# A nanobody on the surface of an Acidovorax globin

## The surface the binder covers

The surface in question is a greasy patch formed by several helices, bordered by a loop that carries acidic side chains. It belongs to a globin from an unclassified Acidovorax, a member of the helical protein family best known for holding haem. The sequence shown may be one domain of a longer protein.

Target sequence: MPGGPVAAGLRGPAPAGLYQALGEQEGIARLMDDLVERAVKDPRIGPIFQESFKQTKPQALKDSLTAQICLLAGGPCEYDGVDMQSAHMNMKIDKSHFNALVELLQDAMDARRIPFTQQNRLLALLAPMHRDIITVR

The binder is a nanobody, a single antibody domain that reaches its target mainly through three loops, CDR1, CDR2 and CDR3.

Starting binder sequence: EVQLQASGGGLVQAGGSLRLSCAASRSFLFPFGSGWYRQAPGKQRELVASISFNGRTKYPDSVKGRFAISRDNAENTVYLQMNSLKPEDTAVYYCNTRYFFGQSFWGQGTQVTVSS

Co-folded model of the target and the binder:
């Protein structure tokens, strides 16, 4: 459903052109590869990713994140999270972890030469999730 | 934190119907995908219905045509309509919803018992 109706449960419609600016499905997949590679190496958040990967293949997380970003950006991807690995994944993210992930995502977007204005449009879609993502402070 | 409350289970005669509900404990729900799962004693938990971000639904053959998942975005609630119930549908039913960064939340189970 490219350019379709706003996603259920999200605030407002996806910004026009964001999916394309992120490089469409393939570009978003590469962005998520880069993000996860940065995250596993980062001392602030890496241990959480490494612990999660004891039970879940890294590619499953990357595919999930790719679909989620694609949907937020107004792309045509599908995601339902129904496989048992995805359904049982529960990364315990606190406020500092979320801030680190945003920083790493910005670094990944910079490395992939995504214009700053488009980076900010994506980050604005993620900002409301801050409260809902955090399980422990 | 987000809490999911599954309700609507109970005892029903074979051929009967039940409607399960899964509501967030907070008014805000951010579902990238939601599903209903069931677990009978001694068996593994299995998917019985899913609804995707875009509203696409999926069912295993064992319940297809009898179960229907739906979502009320205004109420942040996901439903499972179960029709033509069979004793084999007896199980604890769980709902699950997916959030960003590999997070998911499970509801507490609700017992469904189908008698002959």
């Amino acid at each position: 459903m490219p350019g379709g109706p706003v996603a259920a449960g999200l605030r407002g419609p996806a910004p026009a052109g964001l999916y394309q600016a992120l490089g469409e499905q393939e570009g978003i997949a590469r962005l998520m590869d880069d993000l996860v590679e940065r995250a596993v190496k980062d001392p602030r958040i890496g241990p959480i990713f490494q612990e999660s990967f004891k039970q879940t293949k890294p590619q499953a997380l990357k595919d999930s994140l790719t679909a989620q970003i694609c949907l937020l950006a107004g792309g045509p991807c599908e995601y339902d999270g129904v496989d048992m690995q995805s359904a049982h994944m529960n990364m315990k993210i606190d406020k500092s972890h979320f801030n680190a992930l945003v920083e790493l995502l910005q670094d990944a977007m910079d490395a992939r030469r995504i214009p700053f204005t488009q980076q900010n449009r994506l980050l604005a879609l993620l900002a409301p999730m801050h409260r809902d993502i955090i399980t422990v402070r | 934190e987000v809490q999911l409350q599954a309700s609507g289970g109970g005892l029903v005669q074979a051929g009967g119907s039940l409607r399960l509900s899964c509501a967030a404990s907070r008014s805000f729900l951010f579902p990238f995908g939601s599903g209903w799962y069931r677990q009978a004693p001694g068996k593994q938990r299995e998917l019985v219905a899913s609804i995707s971000f875009n509203g696409r639904t999926k069912y295993p053959d064992s319940v297809k045509g009898r179960f229907a998942i739906s979502r009320d975005n205004a109420e942040n609630t996901v439903y499972l309509q179960m029709n033509s119930l069979k004793p084999e549908d007896t199980a604890v039913y769980y709902c699950n919803t997916r959030y960003f960064f590999g997070q998911s939340f499970w509801g507490q189970g609700t017992q469904v018992t189908v008698s002959s």

Numbering is sequential along each chain as shown, not an antibody scheme. The structures are modelled, and the verdict on each mutant is likewise a computed prediction, not a measured affinity.

In the starting model, the binder's Phe32, Phe100 and Phe101 cover target residues such as Leu65, Gln68, Leu72 and Met129. The binder's Arg56 and Lys58 pair with the target's Glu78 and Asp80, and its Arg98 lies along the loop around Tyr79 and Gly81. Each mutant below is compared with the best design so far.

## CDR1 and CDR3 over the helical patch

The first mutation is Phe30Met, in CDR1. Phe30 has no steady contact with the target, although it sits near the hydrophobic patch. If Phe30Met were made, binding of this binder to the target would probably be improved. Met30 now rests against the target's Met129, and the whole pose shifts, bringing the binder's Phe53 onto Arg11 and its Ser104 onto Ala87. The flexible, hydrophobic methionine probably fits here more easily than a rigid ring. Phe30Met is carried forward.

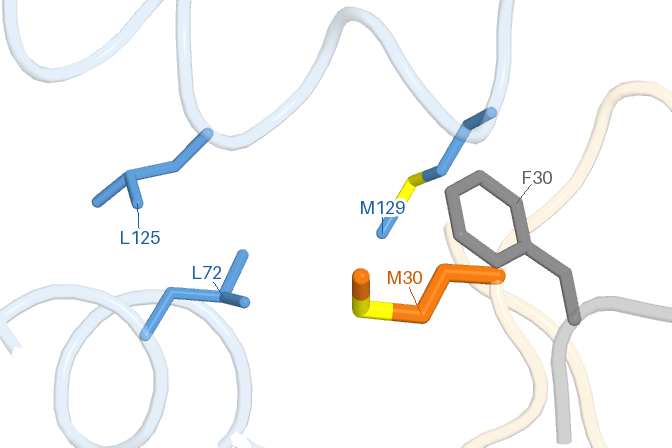
Close-up of Phe30Met, with the old binder laid onto the new pose: old side chain gray, new one orange, and target residues Leu72, Leu125 and Met129 blue. Only one of the repeated predictions is pictured each time, with dashes for its possible hydrogen bonds; only those that persist from model to model count as bonds in the text.

Next comes Phe101Leu, in CDR3. Phe101 packs against Leu65, Phe98 and Leu101 of the target. The Phe101Leu mutant is predicted to keep its affinity, roughly unchanged. The binder's new leucine still covers the target's Leu65 and Leu101, swaps Phe98 for Ile93, and gains a backbone hydrogen bond to Gln68. Meanwhile, the binder's Tyr37 and Trp106 lose their contact with Met84. One hydrophobic side chain probably stands in for another here. The mutation is not kept.

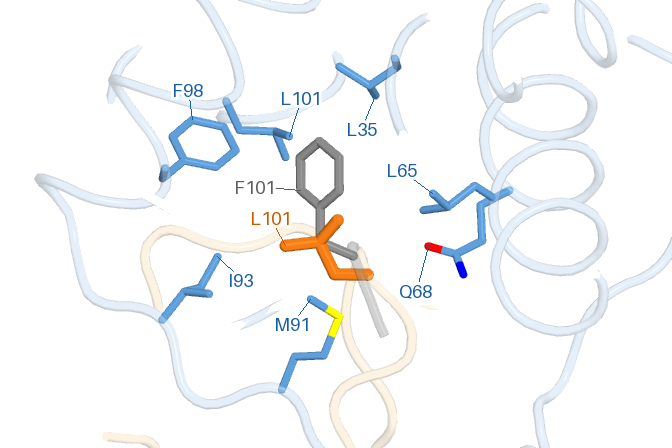
Close-up of Phe101Leu with target residues Leu35, Leu65, Gln68, Met91, Ile93, Phe98 and Leu101.

A double mutant, Arg26Lys + Tyr99Asn, changes CDR1 and CDR3 together. Arg26 has no steady partner on the target, and Tyr99 only grazes Gln68. This mutant will, by prediction, lose a great deal of affinity for the target. The model no longer settles on a trustworthy placement of the binder, so there are no new contacts to read. The slight contacts given up do not explain so large a loss, and the pair alone cannot say which mutation is responsible. Neither is kept.

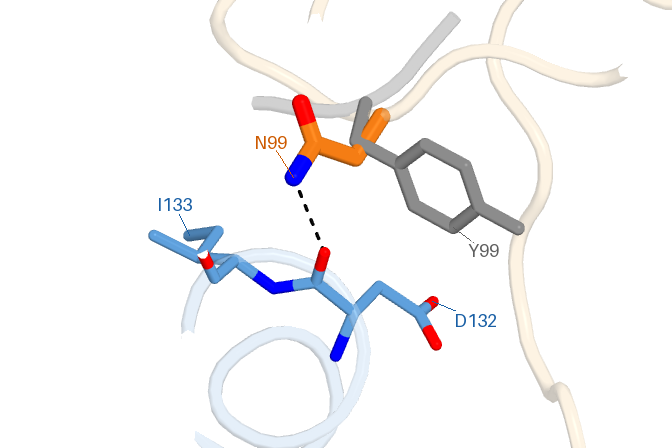
Close-up of Tyr99Asn from the double mutant, with target residues Asp132 and Ile133.

Tyr99Asn is then made alone, with Arg26 left in place. The tyrosine's only direct contact is still the light touch on Gln68. The mutation is thought to leave this binder far less able to bind the target. Again the prediction finds no reliable pose, so Tyr99Asn is enough by itself to cause a large loss. Replacing a big aromatic side chain with a small polar one is the likely problem, though the visible contacts do not show how. Tyr99 stays.

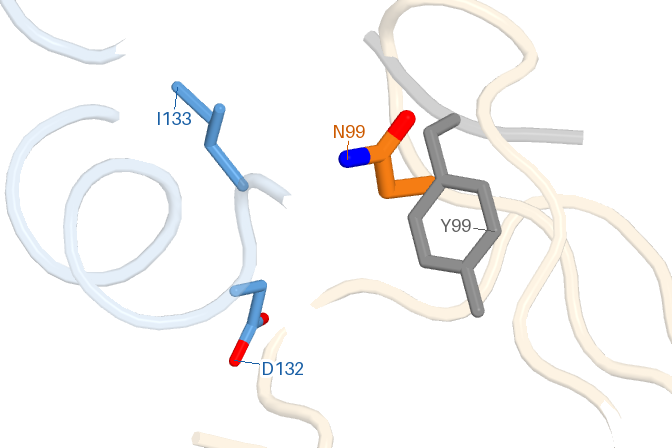
Close-up of Tyr99Asn as a single mutation, with target residues Asp132 and Ile133.

Arg26Ser + Arg98Glu removes two positive charges and adds a negative one. Arg26 still lacks a steady contact, while Arg98, in CDR3, packs on the target's Gly81. If both mutations were made, binding would probably be badly compromised. No dependable pose remains. A plausible reason is that glutamate at 98 would put negative charge close to the target's Asp80, but the two mutations are not separated. Both arginines stay.

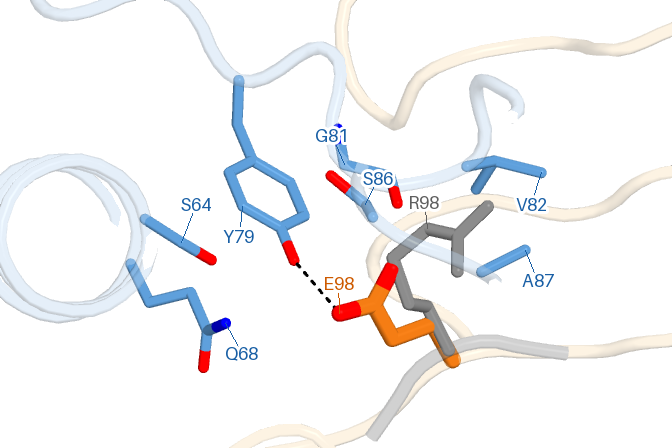
Close-up of Arg98Glu with target residues Ser64, Gln68, Tyr79, Gly81, Val82, Ser86 and Ala87.

## CDR1 beside Met129 and Asp132

Arg26Tyr tests the CDR1 position alone, again starting from an arginine with no steady contact. The Arg26Tyr mutant is predicted to lose affinity. Tyr26 finds no steady contact either. The differences lie elsewhere in the binder: Arg71 leaves the target's Leu10, Ser104 leaves Ala87, and Gly102 loses its backbone pairing with Met91. Nothing at position 26 itself explains the result. The arginine is retained.

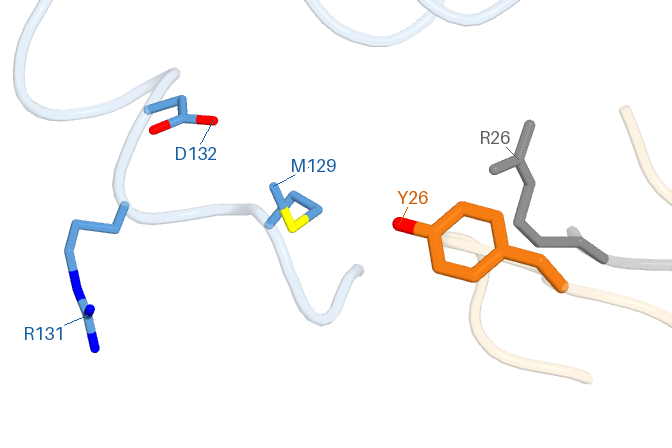
Close-up of Arg26Tyr with target residues Met129, Arg131 and Asp132.

Phe32Trp enlarges an aromatic side chain in the middle of CDR1. Phe32 packs on Gln68, Leu72, Tyr79 and Met129 of the target. The tryptophan mutant will probably lose affinity for the target. Trp32 keeps most of that surface, trading Gln68 for Leu71, but the binder's Ser104 loses its contacts with Ala87 and Met89, and Arg71 again leaves Leu10. The larger side chain may be too bulky for the rest of the interface to stay in place. Phe32 remains in the best design so far.

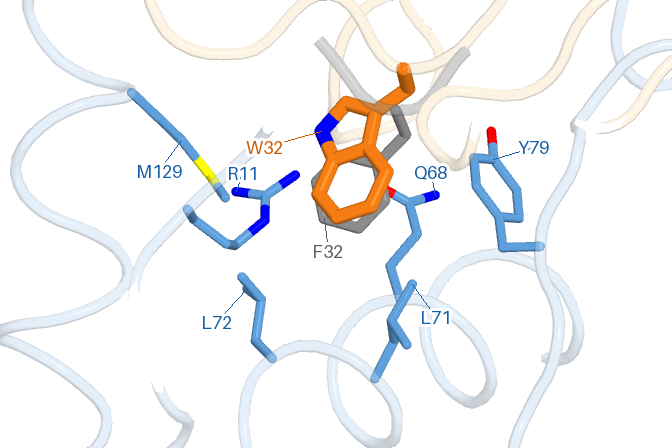
Close-up of Phe32Trp with target residues Arg11, Gln68, Leu71, Leu72, Tyr79 and Met129.

Leu29Asn exchanges a hydrophobic side chain for a polar one. Leu29 makes only marginal contact with the target's Phe98. The mutation is thought to leave this binder about as able to bind the target as before. Asn29 hydrogen-bonds to Asp132 through both its side chain and its backbone, and the pose shifts. The binder's Arg98 gains a hydrogen bond to Tyr79, while Ser104 loses its contacts with Ala87 and Met89. The new polar contacts are probably offset by those losses. Leu29 is kept.

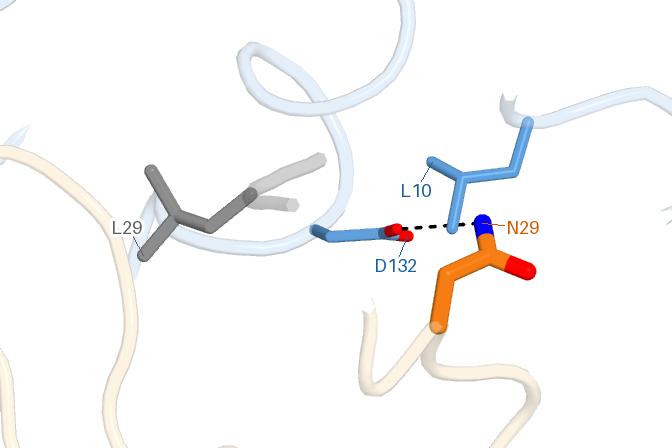
Close-up of Leu29Asn, with the old binder laid onto the new pose and target residues Leu10 and Asp132 drawn.

## CDR3 along Met89 and Met91, with CDR1 alongside

Gly102Gln gives a side chain to a CDR3 position that had none. Gly102 touches the target only through backbone pairing with Met91. If Gly102Gln were made, binding would probably be improved. Gln102 packs on Leu61, Met89 and Met91 and hydrogen-bonds to Ser64 and Tyr79, although the backbone pairing no longer appears. Glutamine likely suits this mixed spot because it can offer both packing and polar contact. Gly102Gln joins Phe30Met in the best design so far.

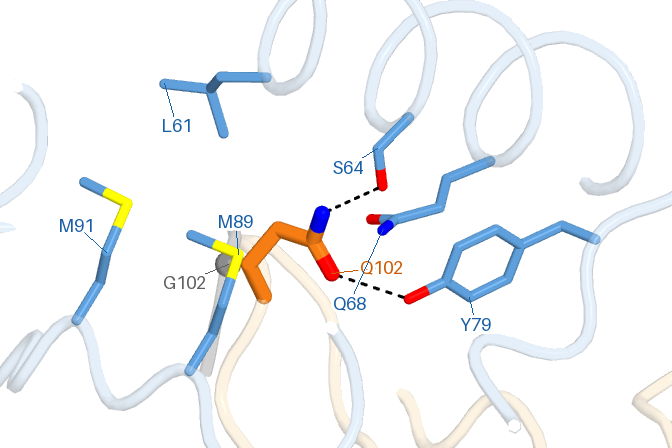
Close-up of Gly102Gln with target residues Leu61, Ser64, Gln68, Tyr79, Met89 and Met91.

Phe28Asn + Pro31Val alters two CDR1 positions. Phe28 packs on the target's Asp94, Lys95, Phe98 and Ile133, while Pro31 has no steady contact. The double mutant is predicted to lose much of its affinity. The model cannot place it with any assurance. Small, polar asparagine is a poor substitute for the hydrophobic surface of Phe28, which may be the cause, but the contribution of Pro31Val is unknown. Both changes are dropped.

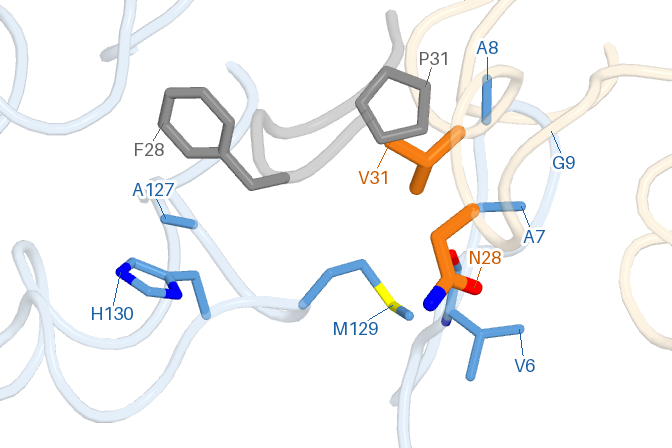
Close-up of Phe28Asn + Pro31Val, laid onto the earlier design's pose, with target residues Val6, Ala7, Ala8, Gly9, Ala127, Met129 and His130.

Met30Tyr returns an aromatic ring to position 30. Met30 now packs on the target's Leu72 and Pro128 and pairs through its backbone with Leu126. The tyrosine mutant will probably lose affinity for the target. Tyr30 reaches Leu10, Leu72 and Met129, but the pose shifts, and the binder's Phe28 leaves Asp94 and Lys95. As with the original phenylalanine, a rigid ring seems to suit this position less well than methionine. Met30 stays.

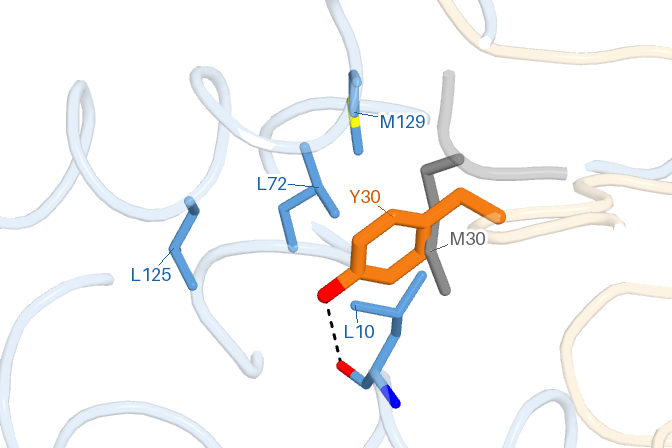
Close-up of Met30Tyr, with the old binder laid onto the new pose and target residues Leu10, Leu72, Leu125 and Met129 drawn.

Phe101Leu is made again, now beside Gln102. Phe101 packs on Leu35, Leu65, Phe98 and Leu101 of the target, and its backbone hydrogen-bonds to Gln68. This time the mutation is thought to leave the binder better able to bind the target. Leu101 keeps the backbone bond and packs on Leu65, Met91 and the target's own Leu101. Gln102 loses its hydrogen bonds to Ser64 and Tyr79, yet Gln103 gains contact with Ile93. The smaller leucine may sit better beside Gln102 than phenylalanine does. Phe101Leu is now carried forward.

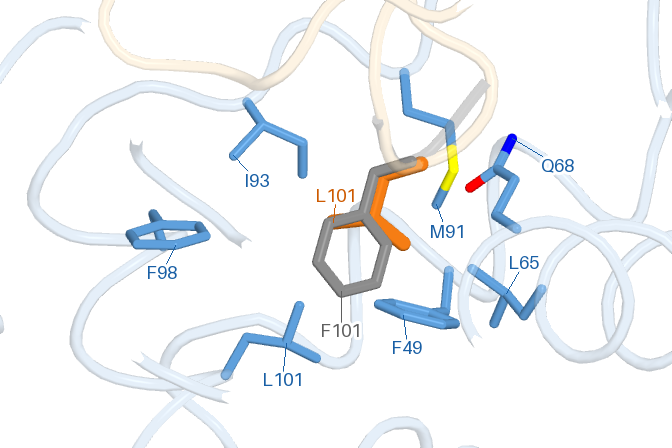
Close-up of Phe101Leu beside Gln102, with target residues Phe49, Leu65, Gln68, Met91, Ile93, Phe98 and Leu101.

## CDR2 near Glu78 and the far end of CDR3

Asn54Arg brings a long, charged side chain into CDR2. Asn54 only brushes Val6, Ala8 and Leu71 of the target. If Asn54Arg were made, binding would probably be left much as it was. Arg54 packs on Pro5, Leu71, Pro76 and Glu78, and its side chain hydrogen-bonds to the backbone of Gly75. However, the binder's Gln103 loses Ile93, which may offset part of the gain. The mutation is not kept at this point.

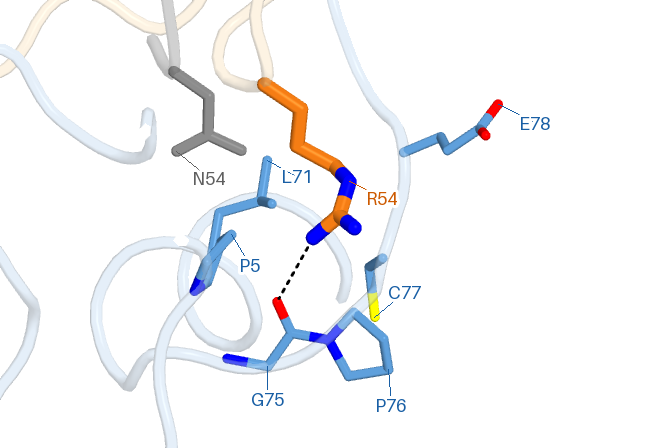
Close-up of Asn54Arg with target residues Pro5, Leu71, Gly75, Pro76, Cys77 and Glu78.

Arg98Tyr + Gln103Met changes two CDR3 positions. Arg98 packs on the target's Gly81, and Gln103 on Ile93. The double mutant is predicted to lose affinity heavily. No convincing pose survives. Losing the positive charge of Arg98 near Asp80 is a reasonable suspect, but the pair does not isolate it. Arg98 and Gln103 are both retained.

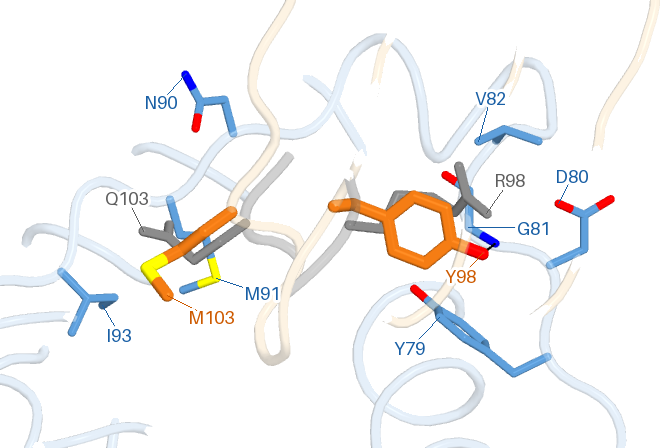
Close-up of Arg98Tyr + Gln103Met with target residues Tyr79, Asp80, Gly81, Val82, Asn90, Met91 and Ile93.

Asn54Arg + Gln103Ile combines the earlier CDR2 mutation with a new one in CDR3. As before, Asn54 barely meets the target, and Gln103 packs on Ile93. This mutant will probably gain affinity for the target. Arg54 forms a salt bridge with Glu78, packs on Leu71 and Pro76, and hydrogen-bonds to the backbone of Gly75. Ile103 stays against Ile93, a hydrophobic match that may help. Since Asn54Arg alone changes little, the gain probably needs Gln103Ile, either by itself or in combination. Both are carried forward.

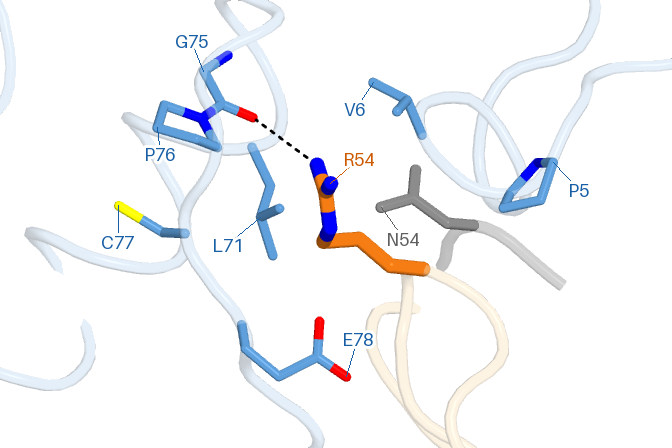
Close-up of Asn54Arg from the double mutant, with target residues Pro5, Val6, Leu71, Gly75, Pro76, Cys77 and Glu78.

Ser104Tyr puts a large side chain at the end of CDR3. The side chain of Ser104 hydrogen-bonds to the backbone of Met89, and its own backbone bonds to Asn90. The mutation is thought to leave this binder less able to bind the target. Tyr104 keeps the backbone bond, adds a hydrogen bond to Ser86, and packs on Ser86, Met89 and Asn90. Over in CDR1, though, Phe28 and Leu29 lose contacts with Asp132. The extra bulk may disturb the fit elsewhere. Ser104 remains.

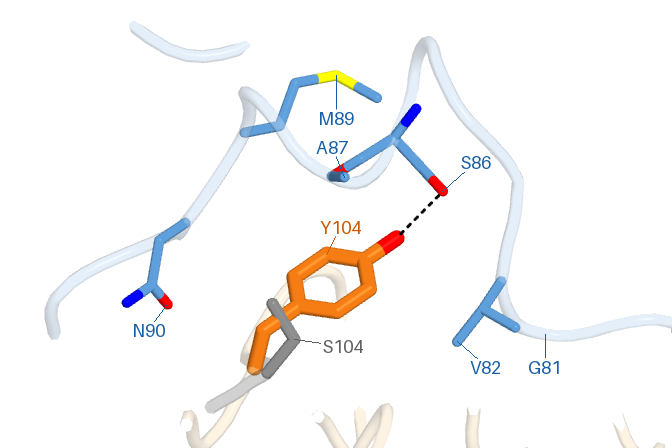
Close-up of Ser104Tyr with target residues Gly81, Val82, Ser86, Ala87, Met89 and Asn90.

Gln102Asp shortens the CDR3 side chain and makes it negative. Gln102 hydrogen-bonds to Ser52, packs on Leu61, Met89 and Met91, and pairs through its backbone with Met91. If Gln102Asp were made, binding would probably be severely compromised. Asp102 hydrogen-bonds to Ser64 and Tyr79 but loses all the packing and the backbone pairing. A charged side chain is probably a poor fit among these hydrophobic residues. Gln102 is kept.

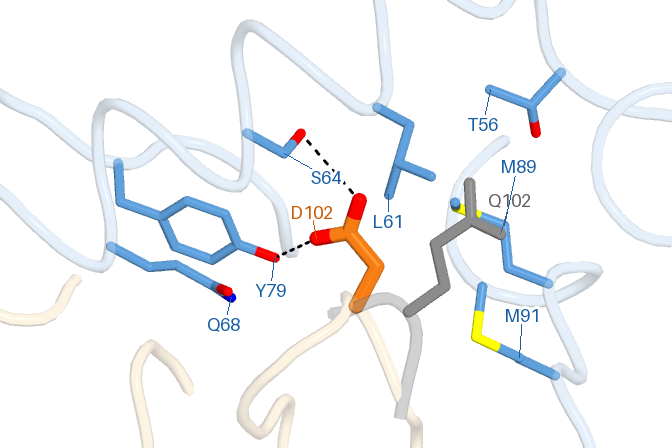
Close-up of Gln102Asp with target residues Thr56, Leu61, Ser64, Gln68, Tyr79, Met89 and Met91.

## The resulting complex

The overall best design carries Phe30Met, Asn54Arg, Phe101Leu, Gly102Gln and Gln103Ile, and is predicted to bind far better than the starting binder. Whether it binds in reality is unknown.

Final binder sequence: EVQLQASGGGLVQAGGSLRLSCAASRSFLMPFGSGWYRQAPGKQRELVASISFRGRTKYPDSVKGRFAISRDNAENTVYLQMNSLKPEDTAVYYCNTRYFLQISFWGQGTQVTVSS

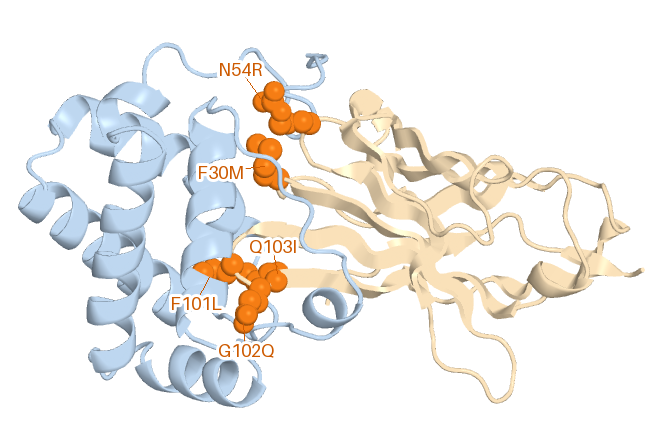
The whole final complex, with the target pale blue, the binder pale orange, and the side chains that differ from the start shown as orange spheres.

## What this target wants from a binder

The predictions favor a hydrophobic core with well-placed polar and charged contacts around it. In CDR1, they favor methionine at 30 over either aromatic tried, and phenylalanine at 32 over tryptophan. Arginine at 26 is preferred to tyrosine, and in the final model it forms a salt bridge with the target's Asp132. Phe28 looks worth keeping, although its replacement was tested only in a pair. Position 29 appears tolerant.

In CDR3, Tyr99 is the clearest requirement, since changing it to asparagine alone is predicted to be very costly. Position 102 favors glutamine, which is neutral and able to pack, over glycine or aspartate. Leucine at 101 helps only once Gln102 is present. Serine at 104 is favored over tyrosine. Arg98 probably needs its positive charge beside the acidic loop, but both of its replacements came with a second mutation. Isoleucine at 103 and arginine at 54 work well together, with the arginine alone roughly neutral.

The changes to avoid, on these predictions, are a negative charge at 102 and probably at 98, extra bulk at 32 or 104, and the loss of the aromatic side chain at 99. New contacts alone are not a reliable guide: several mutants gain them and are still predicted to bind no better, or worse.